Mutating a minibinder against a putative transcriptional regulator from Actinomycetota

The surface that this minibinder covers on its target, a putative transcriptional regulator from Actinomycetota, centres on a loop that presents an isoleucine and a proline between a lysine and an arginine. Neighbouring helices and a segment near the N-terminus complete the patch. All structures and outcomes described here are computational predictions, with no experimental confirmation.

The target sequence, possibly one domain of the protein, is: MKTEKSRLLGAAEVSERLGVCRSKAYKIIQELNSMMESKGYKTIPGRVGSKILEETYFSKEKGCDGNDR

The 89-residue starting binder is: SSPEEEAKEIIRQFQEDPDVARDFIDYLKETYDSASPSEKRKKAAILAALKAGDKEAARKAMRNLMAKSGWSDKELDIIADEMIKAANA

In the starting model, the binder's I10, F14 and F24 gather around target I44, while its W71 lies along target K42, T43 and I44. At the margins, binder D23, E30 and E75 form salt bridges with target R47, R22 and K42, respectively. Each round mutates the current lead, meaning the best binder so far, and only an improvement replaces it.

The first round makes T31I, in the second helix, and is expected to change little. The threonine rests against target Y26, whereas isoleucine finds no lasting partner. Binder Y32 takes up contact with that ring and binder L65 meets target P45, which may offset the loss. The starting design remains the current lead.

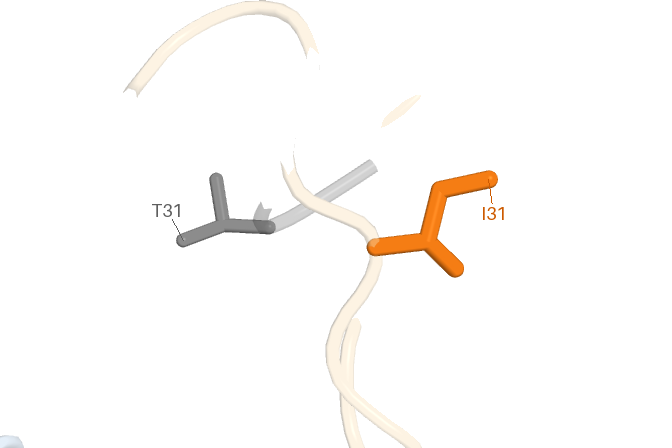
T31I is shown with the old binder overlaid on the new pose and no target residue near enough to draw; close-ups colour old side chains gray, new ones orange and target residues blue. These views use one predicted model apiece and draw its polar contacts as dashes; the text follows the consensus of the predictions, so the two can differ.

The second round pairs D23N with Y27L, a combination expected to hurt. Asparagine still touches target R47 but, being neutral, gives up the salt bridge. Leucine reaches the same target residues as the tyrosine, Y26, P45 and G46, with a smaller side chain. Either the missing charge or the missing ring could account for the decline.

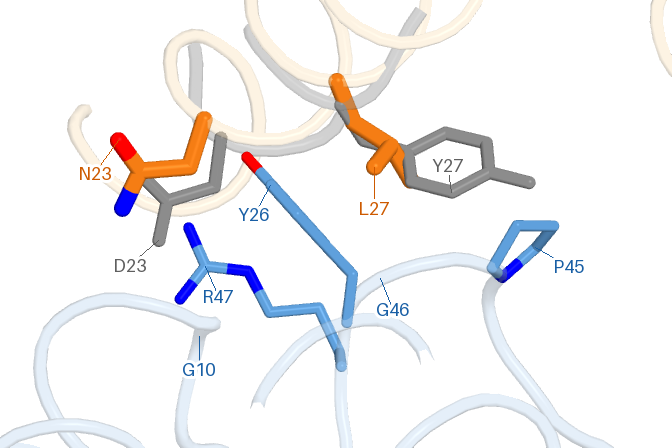
Y27L and D23N are shown with target G10, Y26, P45, G46 and R47.

A7R and K68R, in the third round, are also expected to hurt. The new arginine in the first helix puts a positive charge beside target K42, which loses its salt bridge to binder E75. In the binder's loop, position 68 gives up only a glancing contact with target E37. Repulsion is the likelier cause, although the mutations are not tested separately.

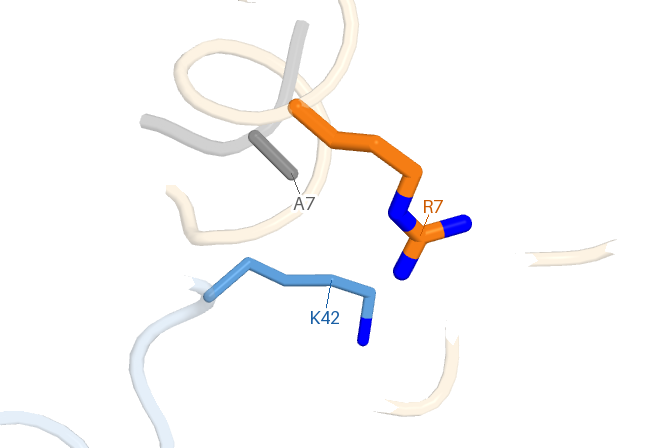
A7R is shown beside target K42.

The fourth round introduces S69F and W71I, which are expected to hurt severely. The original loop residues form hydrogen bonds with the target, S69 to E37 and W71 to the backbone of T43, and neither new side chain can do so. The mutant cannot be placed reliably on the target, so its contacts offer no further explanation.

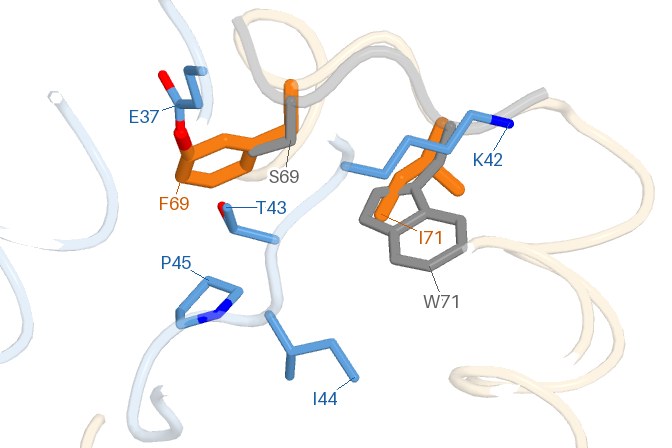
S69F and W71I are shown with target E37, K42, T43, I44 and P45.

Little net effect is expected from A7D and S69N in the fifth round. Aspartate forms a salt bridge with target K42, and asparagine keeps the hydrogen bond to target E37 while also bonding to T43. However, binder P3 leaves target G40 and Y41, and binder W71 no longer rests on target T43. The polar gains appear to be cancelled by lost packing, and the pair is not kept.

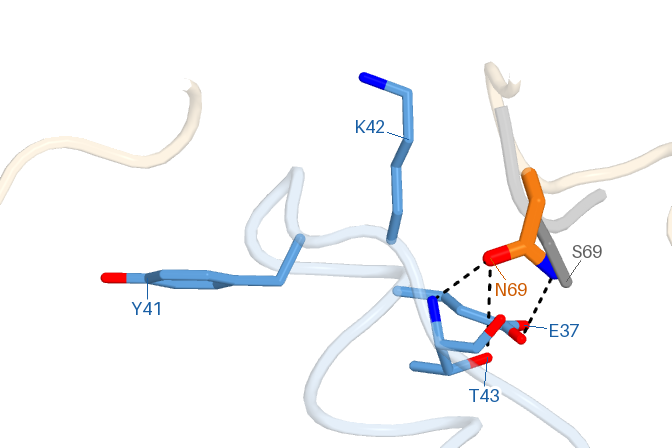
S69N is shown among target E37, Y41, K42 and T43.

In the sixth round, Q13N and E30M are expected neither to help nor to hurt. Glutamine grazes target S6, R7 and L8, and the shorter asparagine grazes only L8. Methionine stays against target Y26 but forfeits the glutamate's hydrogen bond to it and the salt bridge to target R22. These polar links may contribute little, perhaps because water competes for them.

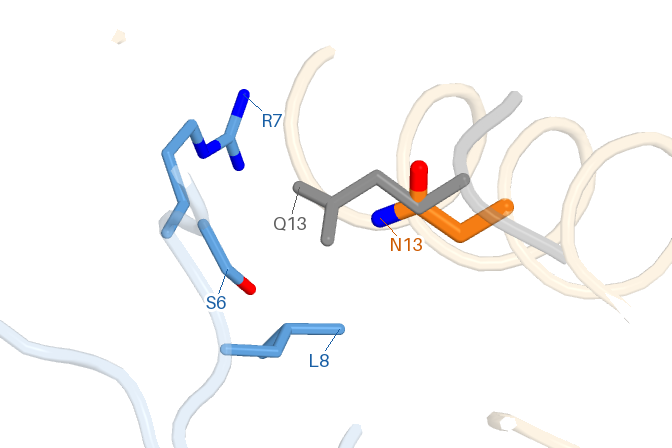
Q13N is shown near target S6, R7 and L8.

The seventh round brings R41K and A86E, which are expected to help. These positions lie in the binder's third and fifth helices, and neither holds a persistent contact with the target before or after, so the contacts do not explain the gain. The double mutant becomes the current lead.

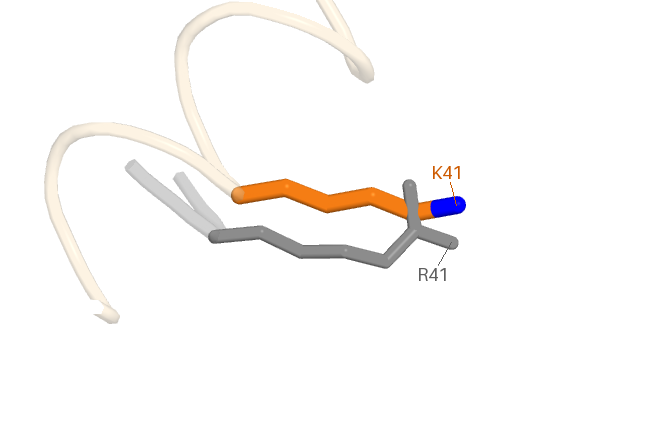
R41K is shown with no target residue close enough to include.

T31V and E75W follow in the eighth round and are expected to hurt. Valine, like isoleucine earlier, cedes target Y26 to binder Y32. Tryptophan removes the salt bridge to target K42 and makes no stable contact in its place. Binder E30 also loses its hydrogen bond to target Y26, and binder W71 its packing against target T43. Since T31I is tolerated, suspicion falls mainly on the loss of E75.

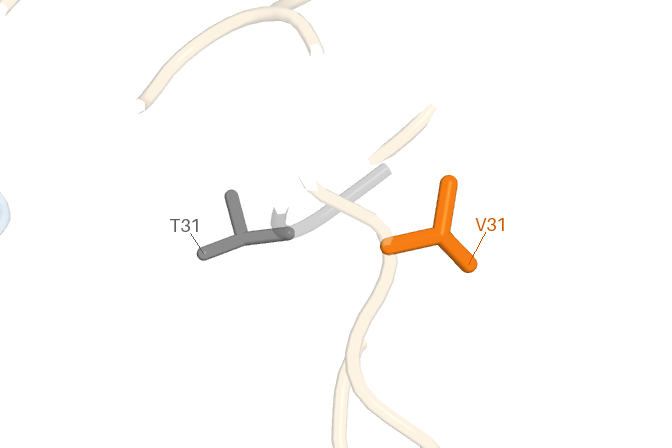
T31V is shown with the old binder superimposed on the new pose and no target residue within drawing range.

The ninth round makes the single mutation Q13L, which is expected to help. Where glutamine only brushes the target's N-terminal segment, leucine settles against target L8, and binder E6 gains a salt bridge to target R7. Pairing two leucines plausibly buries nonpolar surface and steadies the first helix, something the polar asparagine tried earlier is ill suited to do. Q13L is carried forward.

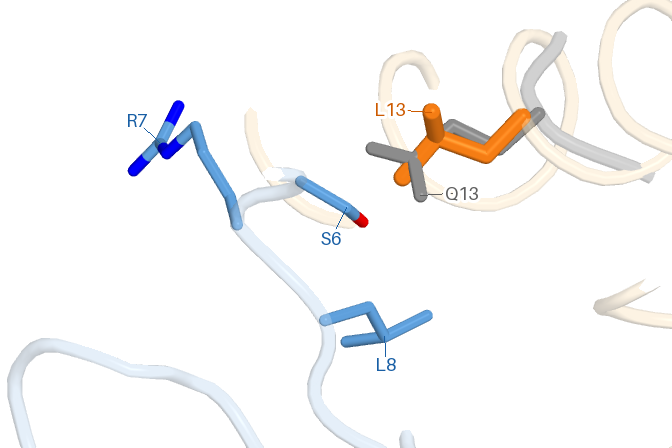
Q13L is shown with target S6, R7 and L8.

P3T with M66L, the tenth round, is expected to hurt. At the start of the first helix, threonine keeps target Y41 but loses the proline's contact with target G40. In the current lead, the loop residue M66 spans target I44 and P45, whereas the shorter, branched leucine reaches only P45. Both mutations thin the packing on the target loop, and either may be responsible.

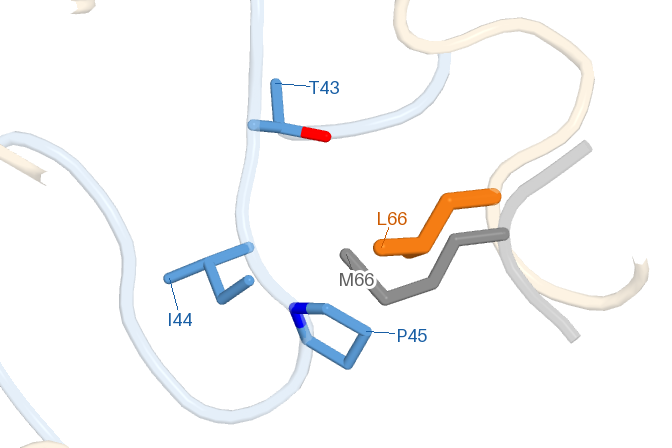
M66L is shown next to target T43, I44 and P45.

The eleventh round combines F14M and S34N, and together they are expected to help. Methionine touches target I44 as phenylalanine does, while position 34 stays off the interface. Packing around target I44 rearranges, with binder F24 regaining contact and binder M66 and W71 losing it. A flexible methionine may let this cluster fit better, but the credit cannot be divided. Both mutations enter the current lead.

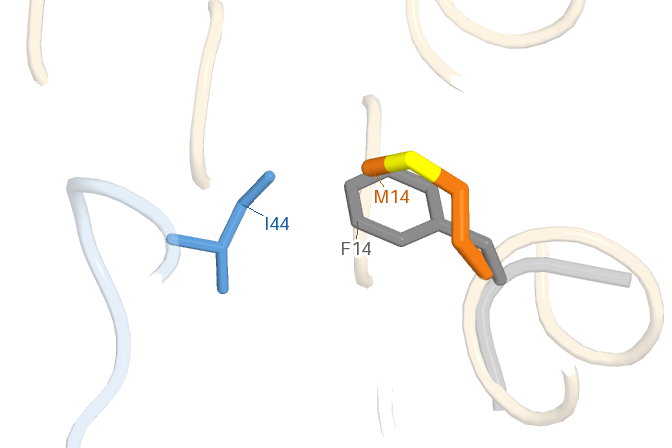
F14M is shown against target I44.

For R12Y, in the twelfth round, no appreciable change is expected. Although this position lies in the first helix beside L13, neither arginine nor tyrosine engages the target consistently. The current lead stands.

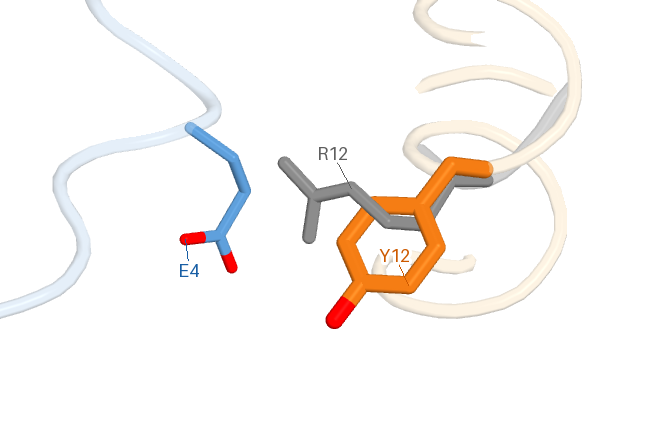
R12Y is shown with target E4.

The thirteenth round applies M14F and W71R, which are expected to hurt greatly. The restored phenylalanine still meets target I44. Arginine keeps the hydrogen bond to the backbone of target T43 but no longer packs against that residue, and it brings a positive charge to target K42. Binder S1 and E6 also lose their polar links to target Y41 and R7, respectively. Arginine seems a poor substitute for the broad indole ring, though the reversion may share the blame.

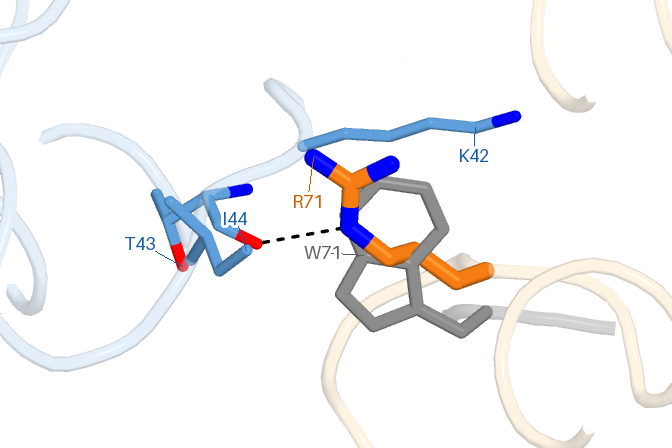
W71R is shown alongside target K42, T43 and I44.

I79Q alone, in the fourteenth round, is expected to hurt badly. The isoleucine reaches from the fifth helix to target I44, and glutamine fails to hold that contact. The binder shifts, with its P3 leaving target Y41 for K51, I52 and E55. This suggests that a nonpolar enclosure around target I44 helps set the position of the whole binder.

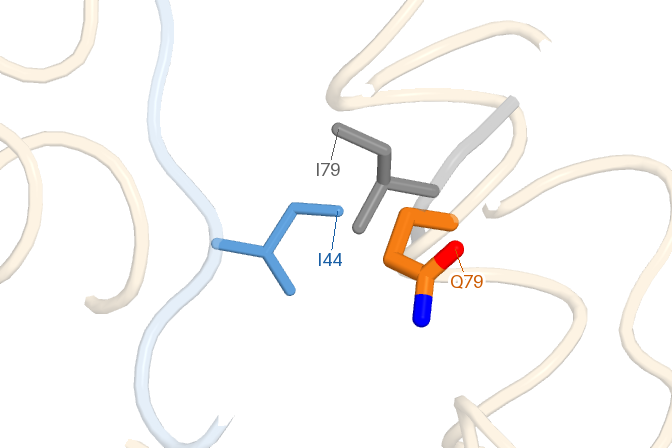
I79Q is shown with target I44.

The fifteenth round tests W71Y, which is expected to hurt. Tyrosine preserves the packing on target K42 and T43 and the backbone hydrogen bond. Farther away, binder I10 gains target T43, but binder S1 and P3 lose their hold on target Y41, and the bridge from binder E6 to target R7 breaks. The larger tryptophan may therefore seat the binder in a way that a similar set of local contacts cannot reproduce.

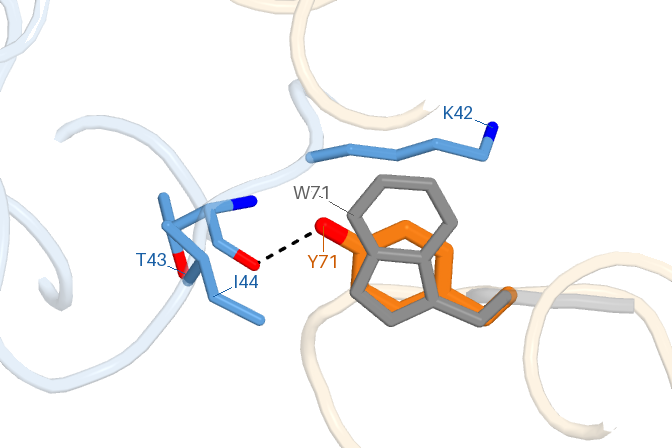
W71Y is shown beside target K42, T43 and I44.

E6Q and E75Y, in the sixteenth round, are expected to hurt by a wide margin. The two glutamates pair with target R7 and K42, and E6 also lies against target Y41. Neither neutral replacement maintains a contact, the binder moves, and its E30 parts from target R22. Removing both charges probably releases anchors that orient the binder.

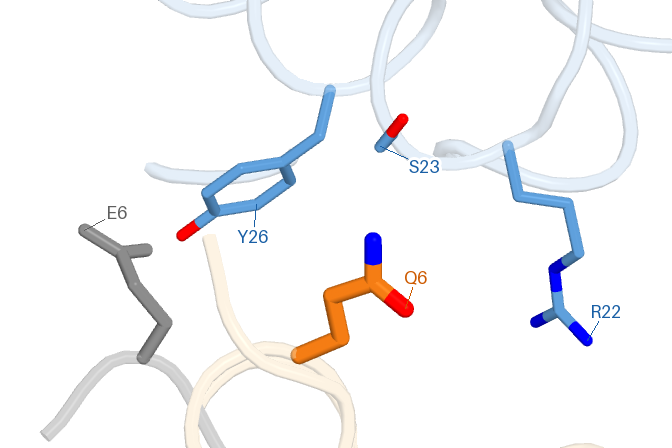
E6Q is shown with the old binder overlaid on the new pose, together with target R22, S23 and Y26.

The seventeenth round makes E6G, which is expected to hurt. Without a side chain, this position loses both the salt bridge to target R7 and the packing on target Y41, and glycine may also loosen the helix. Here the glutamate's predicted value is seen apart from any other mutation.

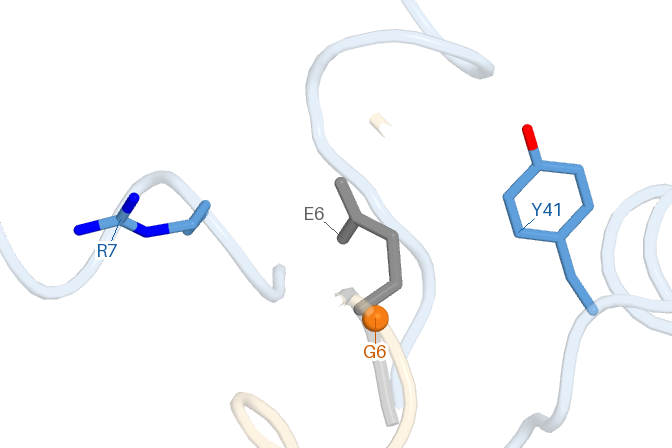
E6G is shown with target R7 and Y41.

The best design overall is the lead from the eleventh round, carrying Q13L, F14M, S34N, R41K and A86E. It is predicted to be far better than the starting binder, and its interface is modelled with confidence.

Its sequence is: SSPEEEAKEIIRLMQEDPDVARDFIDYLKETYDNASPSEKKKKAAILAALKAGDKEAARKAMRNLMAKSGWSDKELDIIADEMIKEANA

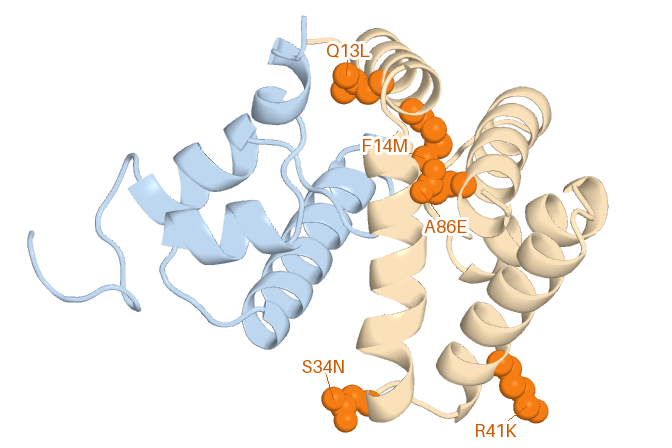
The final complex is shown with the target in pale blue, the binder in pale orange and the side chains that differ from the start as orange spheres.

Against this target, the predictions favor a nonpolar cradle for the loop residues I44 and P45, supplied by binder I10, M14, F24, Y27, M66 and I79. Single mutations support isoleucine at binder position 79, tryptophan at 71 along target K42 and T43, and leucine at 13 against target L8. Around this core, the predictions favor acidic side chains facing the target's basic ones. The evidence is clearest for binder E6, which joins E9 at target R7, and rests on paired mutations for binder E75 at target K42 and binder D23 at target R47. Binder positions 12, 30 and 31 appear more tolerant. The changes to avoid are a polar residue at 79, replacement of W71, loss of the acid at 6 and, less certainly, loss of the acids at 23 and 75 or a positive charge beside target K42.